User: The target is a blue (type 1) copper domain protein from Alcanivorax, possibly just one domain of it.

Target sequence: MAAGSALRQAGTLEPLTLQYDGQWQPQTITLPEQAARRLTLVNHSNDWHLMALGSETSLRDQALMHRLMPDLRKDFPNTRLLEAGGQATLDWRFDEPGHFAMRCMRPDHQDREAPLLITVKGPAGARR

Starting minibinder, 88 residues: SELRIVARYFRRMGEEELEFARREPELYPEEALEGIQAFFDSIRAVEEALDRGASEEDIERAVERLKRDFRRFDRGADEAEEERRRRQ

The two are predicted to dock like this:
Amino acid sequence: MAAGSALRQAGTLEPLTLQYDGQWQPQTITLPEQAARRLTLVNHSNDWHLMALGSETSLRDQALMHRLMPDLRKDFPNTRLLEAGGQATLDWRFDEPGHFAMRCMRPDHQDREAPLLITVKGPAGARR
Amino acid sequence: SELRIVARYFRRMGEEELEFARREPELYPEEALEGIQAFFDSIRAVEEALDRGASEEDIERAVERLKRDFRRFDRGADEAEEERRRRQ
Repeated sequence: MAAGSALRQAGTLEPLTLQYDGQWQPQTITLPEQAARRLTLVNHSNDWHLMALGSETSLRDQALMHRLMPDLRKDFPNTRLLEAGGQATLDWRFDEPGHFAMRCMRPDHQDREAPLLITVKGPAGARR
Repeated sequence: SELRIVARYFRRMGEEELEFARREPELYPEEALEGIQAFFDSIRAVEEALDRGASEEDIERAVERLKRDFRRFDRGADEAEEERRRRQ
């Protein structure tokens, strides 16, 4: 399940810019638990993408849903359309430690594109 | 059974929204709660059609109902989120 949601915060969210040109730069990030970030996703490639944030299991299920039900093209809270050469923002709080990714949900992209890999660390001293 | 996996995915979404409704009931008028229930009912209809080996036509009909109820559910969830933001 893609947990967490975009919420308006009283203060300014710490920005994090992520660049895509066929692969992500950076390709990996590590964040503390409960990190809240304004993710700016910049698409330098010449194709559009439907980029989604979640665990690998959640993203696999979401991708399958999109393939079986393509007419449900809805704004999911964890998902942003990136036009070729465009950008979008996603405000996100990483509620739980774990391993997450950013992947394009287009059926023809899912086997061929390297994801952004995200590690959310647990409290100090916890083994993972 | 890819469709069963998708039904499970939708069920998890509905369960999460129900939890929000329990925590913040003031954001969910009766109409929104009915939308959540209708969504669960249509998920169940797909699962039951799969379980009984229903015809392709019957399964497709259940899936079309599920899509319609998802759109209703999603509209209610969006409205609850908008109201939450207004109260903050």

Where does the binder sit?

Expert: Its helix 1 lies against a target helix bearing D61, L64 and M65, while its helix 3 meets the following target loop, including M69, D71, L72 and F76. The site is a nonpolar patch bordered by charges. All structures and binding outcomes here come from prediction rather than measurement.

User: What does Q37E/D74L/E79A do to the binder?

Expert: Binder D74, on helix 3, forms a salt bridge with target K74, while Q37 and E79 have no lasting contact. The mutant is a better predicted binder and becomes the best design so far. L74 rests against target D75 and P77, and binder R71 gains a salt bridge to D75. Only L74 of the three reaches the target, making it a plausible but unproven cause.

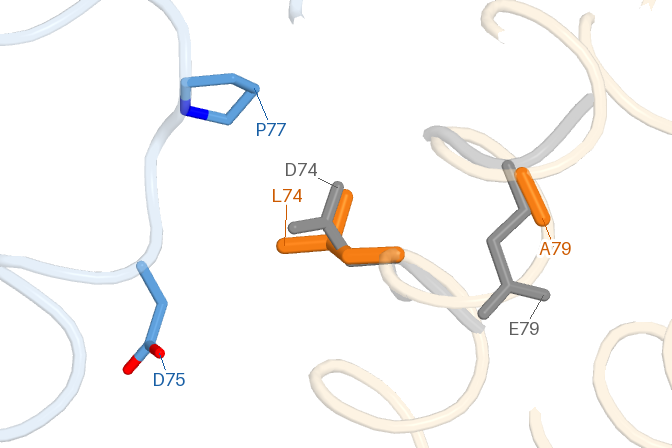
D74L/E79A near target D75 and P77, with the old binder overlaid on the new pose, old side chains gray, new ones orange and target residues blue. In every panel, a dashed line is a polar contact in that particular model; some don't hold up in repeat predictions, and the text doesn't count them.

User: What about Y9W/R12L/K67I?

Expert: On helix 1, Y9 touches target M1, S58, D61 and M65, and R12 pairs with D61. On helix 3, K67 meets target M69 and L72 and pairs with D71. This is a large predicted loss. The binder shifts: W9 still reaches target D61 and M65, L12 loses contact, and I67 keeps only M69. Removing the salt bridges may contribute.

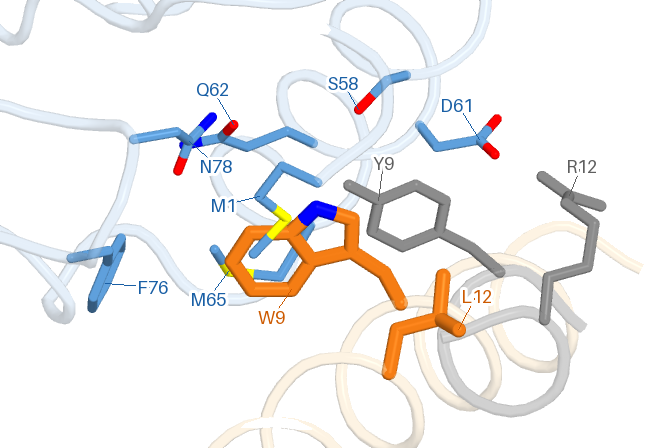
Y9W/R12L beside target M1, D61, Q62 and M65.

User: And R22K?

Expert: R22, on helix 1, has no stable target partner. Predicted binding is essentially unchanged. K22 has none either, and probably matters little because it keeps the charge.

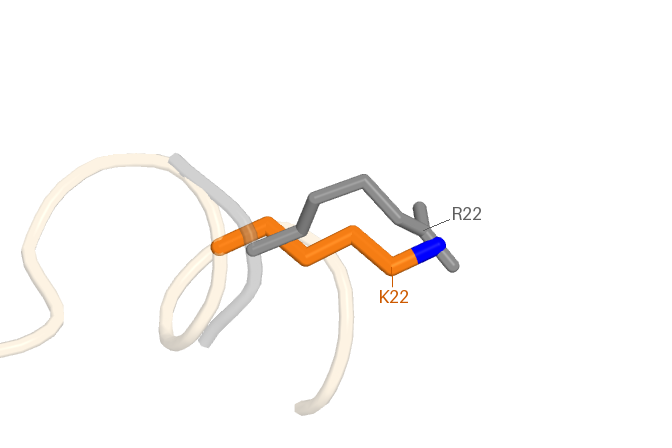
R22K, with no target residue near enough to draw.

User: How does F70R fare?

Expert: F70, on helix 3, lies against target L72 and F76. The mutant is predicted to bind far more weakly, with no reliable placement. This nonpolar patch probably cannot repay the cost of stripping water from arginine.

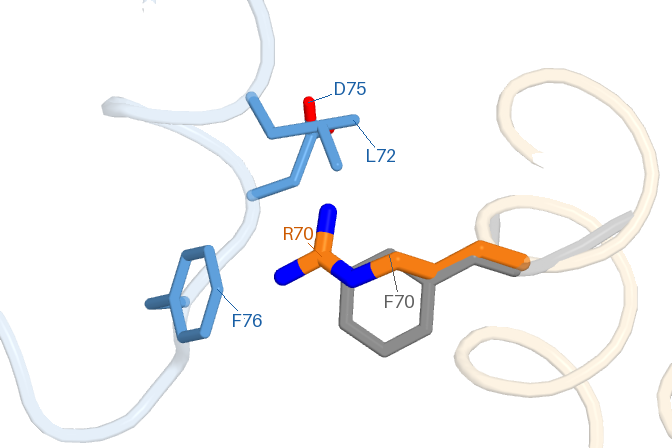
F70R overlaid on the earlier pose, near target L72, D75 and F76.

User: What happens with E2M/Y9I/R12L?

Expert: E2, on helix 1, touches target L64 and pairs with R67; binder Y9 and R12 both meet target M1 and D61. These replacements are expected to reduce affinity greatly. M2 reaches target L64 and L68, I9 keeps only D61 and M65, and L12 disengages. Lost salt bridges and the missing ring could each matter.

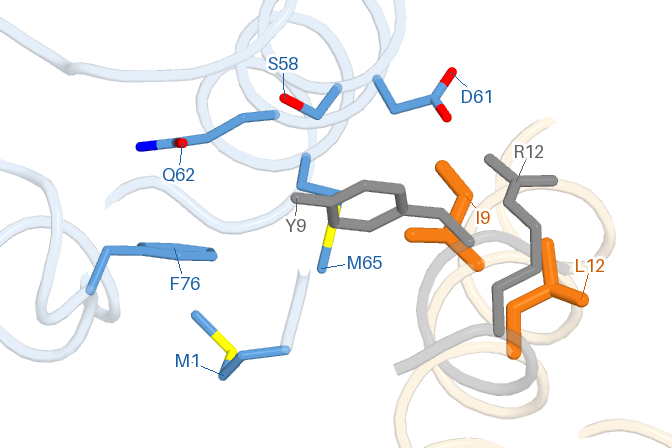
Y9I/R12L near target M1, S58, D61 and M65.

User: And F10E?

Expert: F10, on helix 1, leans on target M65 and M69. The mutant is a far poorer predicted binder, without a dependable pose. A carboxylate likely suits these methionines badly.

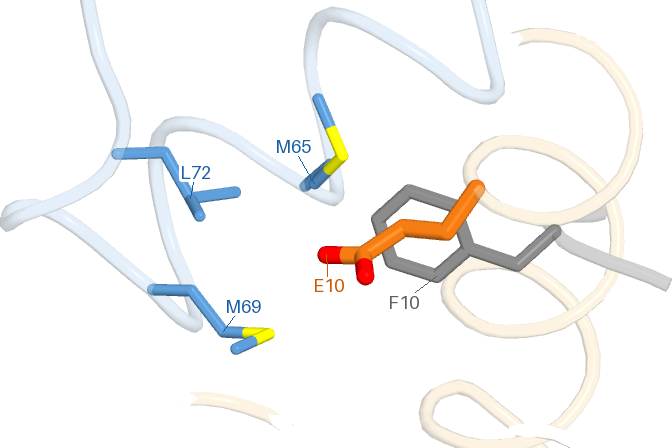
F10E near target M65, M69 and L72.

User: What about F10L?

Expert: Leucine replaces the same ring against target M65 and M69, and is inferior by the score. The binder shifts and L10 only grazes M65, suggesting that nonpolar character alone does not ensure a fit.

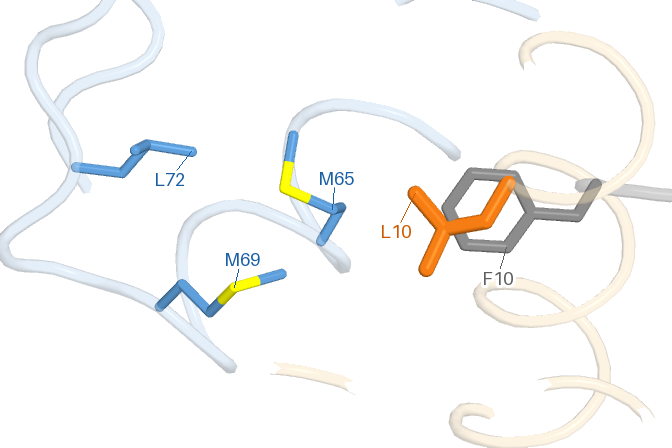
F10L near target M65, M69 and L72.

User: What does R85W do?

Expert: R85, late in helix 3, touches target L7. Expected affinity stays about level. W85 merely brushes target L7, Q9, A10 and R93, probably burying little of its ring.

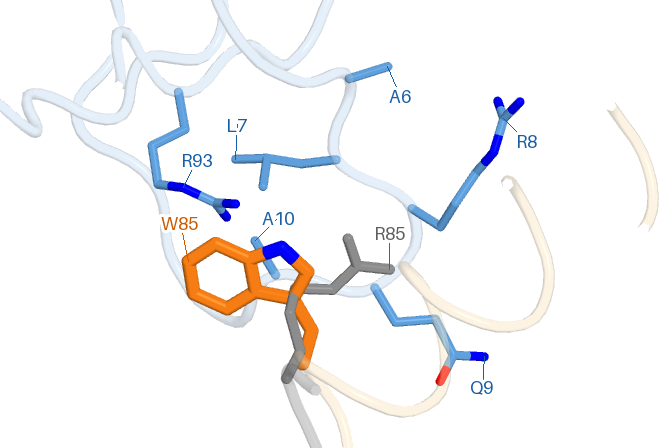
R85W beside target L7, Q9, A10 and R93.

User: And R71W?

Expert: Binder R71, on helix 3, forms salt bridges with target D71 and D75 and hydrogen-bonds to the D71 backbone. The mutant is predicted to bind more tightly and is carried forward as the best design so far. In a shifted pose, W71 covers target M69 and L72, and binder F20 reaches target R8. Burying nonpolar surface may outweigh the lost polar bonds.

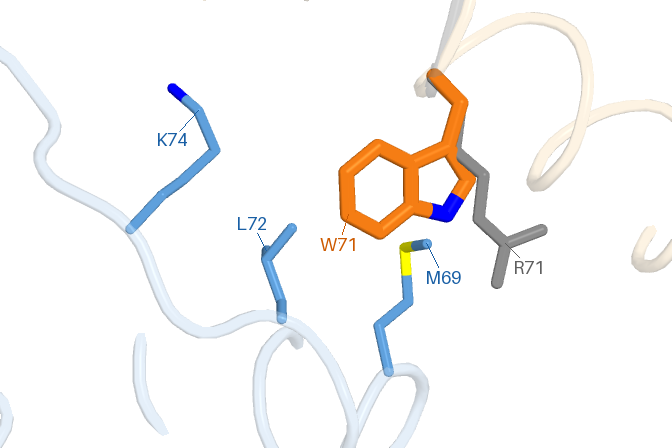
R71W near target M69, L72 and K74, with the old binder overlaid on the new pose.

User: How about F70N?

Expert: F70 now contacts target M69 and L72. The predicted loss is large. The binder moves, N70 keeps only L72, and binder W71 loses both target M69 and L72. A small polar amide seems unable to support this hydrophobic cluster.

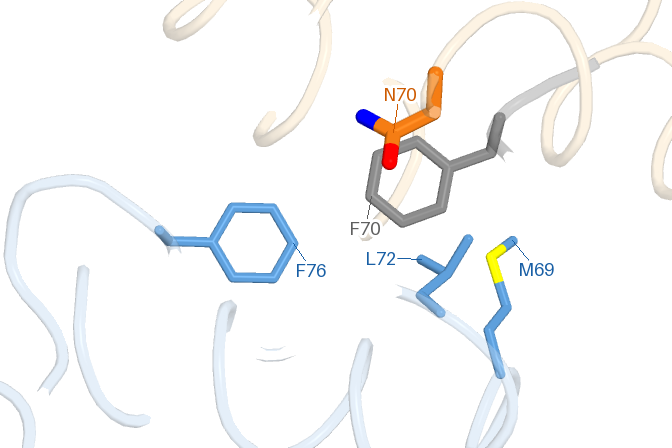
F70N near target M69, L72 and F76.

User: What comes of E2R/Y9N/F20A?

Expert: Along helix 1, E2 touches target L64, Y9 meets target D61, Q62 and M65, and F20 meets target R8. The mutant is far inferior by the score and has no trustworthy pose. Losing the tyrosine may matter, but the replacements cannot be separated.

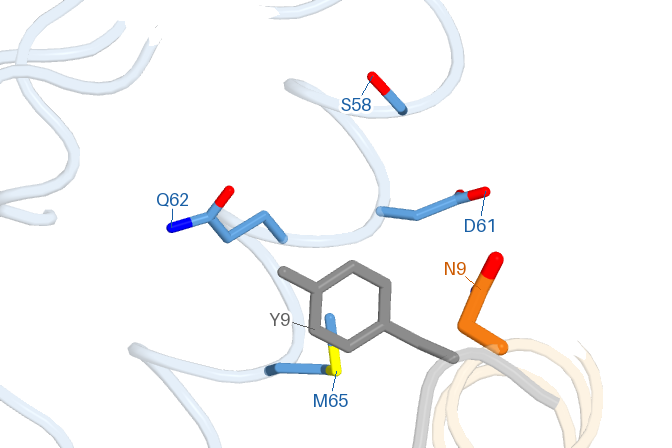
Y9N beside target S58, D61, Q62 and M65.

User: And F10R?

Expert: F10 now touches only target M65. Arginine is expected to reduce affinity sharply, and no convincing complex emerges. Together with F10E, this suggests that neither charge is tolerated here.

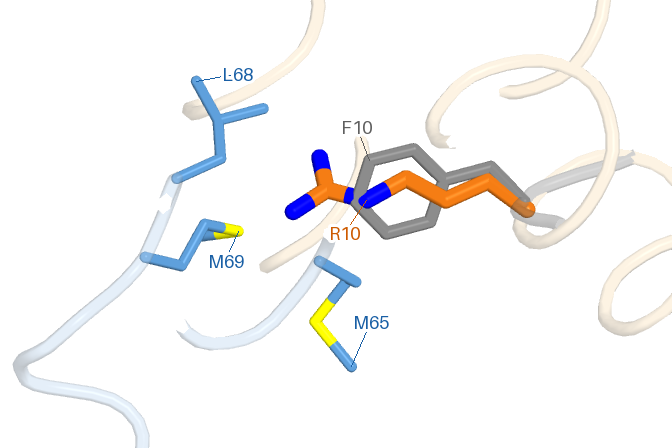
F10R overlaid on the earlier pose, near target M65, L68 and M69.

User: What about K67W?

Expert: Binder K67 lies along target L68 and M69. The mutant is a poorer predicted binder. W67 retains only M69, so lysine's flexible chain may follow this surface better than a rigid ring.

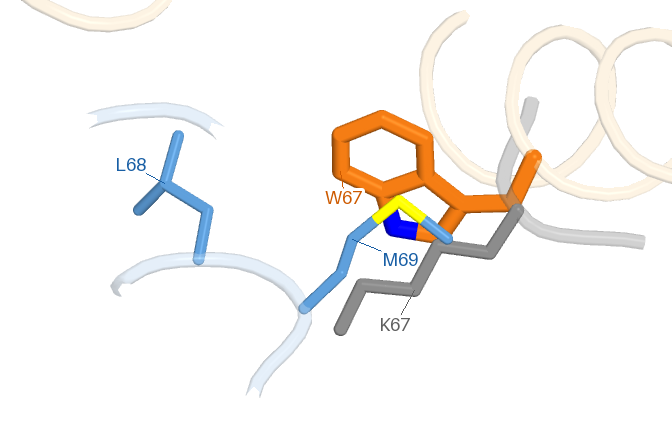
K67W beside target L68 and M69.

User: How does F10G fare?

Expert: It removes the side chain touching target M65, yet predicted binding is about the same. G10 makes no lasting contact, but binder F70 reaches M65 and W71 adds target D71 and K74. These contacts may compensate, making the ring dispensable in this design.

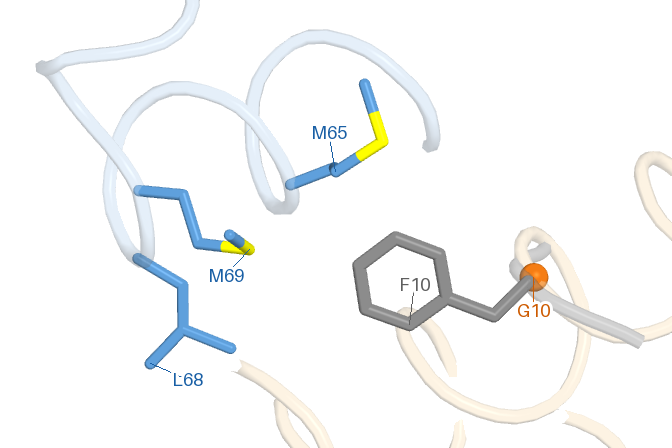
F10G near target M65, L68 and M69.

User: And F20K/E37Q/W71R?

Expert: F20 touches target R8, E37 on helix 2 has no steady partner, and W71 covers target M69 and L72. The mutant is comparable by the score and is not kept. The pose shifts, K20 skims target S5, and R71 again bonds to target D75 and the D71 backbone. Position 71 seems to allow either chemistry, though the contacts do not explain why undoing R71W costs nothing evident here.

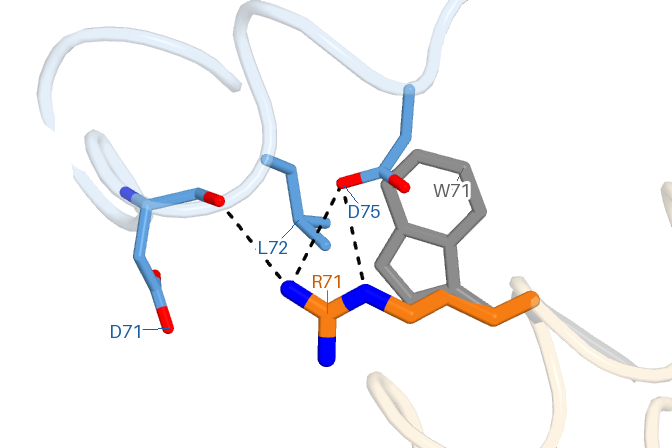
W71R near target D71, L72 and D75, with the old binder overlaid on the new pose.

User: What does F10V/K67I/F70P do?

Expert: F10 meets target M65, K67 meets target L68 and M69, and F70 meets target M69 and L72. The mutant is predicted to bind much more weakly and cannot be placed with confidence. Proline removes a ring and may distort helix 3, but its share is not isolated.

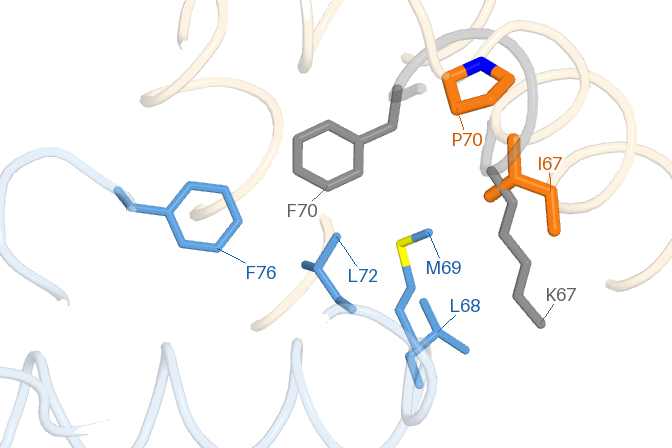
K67I/F70P overlaid on the earlier pose, near target L68, M69, L72 and F76.

User: And F10M?

Expert: Methionine replaces the ring against target M65. It is expected to enhance affinity and is kept. M10 holds on to M65, which binder F70 now also reaches, and W71 adds target D71. An unbranched, flexible chain may admit F70, as glycine does, while retaining its own contact. Branched leucine may fit less easily, though its result comes from before R71W.

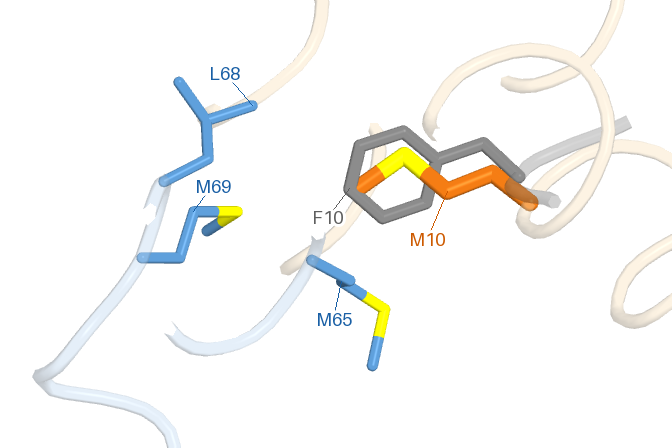
F10M near target M65, L68 and M69.

User: Which design is best overall?

Expert: The one carrying F10M/Q37E/R71W/D74L/E79A. It is a far better predicted binder than the start, with a confidently modelled interface.

Final sequence: SELRIVARYMRRMGEEELEFARREPELYPEEALEGIEAFFDSIRAVEEALDRGASEEDIERAVERLKRDFWRFLRGADAAEEERRRRQ

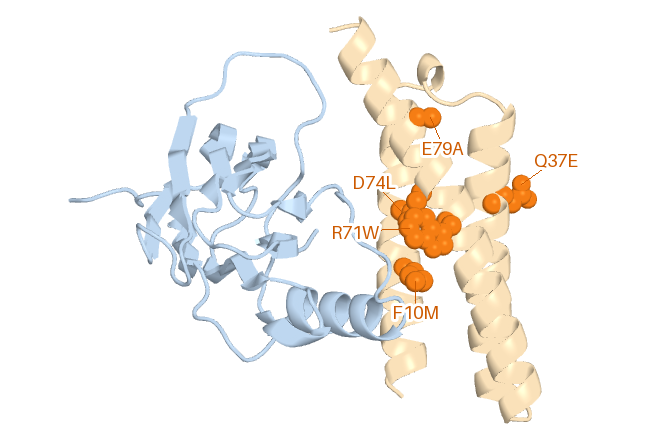
The final complex, target pale blue and binder pale orange, with side chains that differ from the start as orange spheres.

User: What does this target want from a binder?

Expert: The predictions favor a nonpolar center over target M65, M69 and L72: phenylalanine at binder position 70, flexible methionine at 10 and tryptophan at 71, although arginine there can serve in another pose. Binder M13 and L74 extend the cover to target F76.

Around that center, they favor lysine at binder position 67, along target L68 and M69. They also support keeping binder Y9, which hydrogen-bonds to target Q62, and binder E2 and R12, though that evidence comes only from combined replacements. Modelled salt bridges line the rim, joining binder R8, D78 and E81 to target D61, K74 and R8, respectively.

They disfavor either charge at binder position 10, charged or small polar residues at 70, and a bulky ring at 67.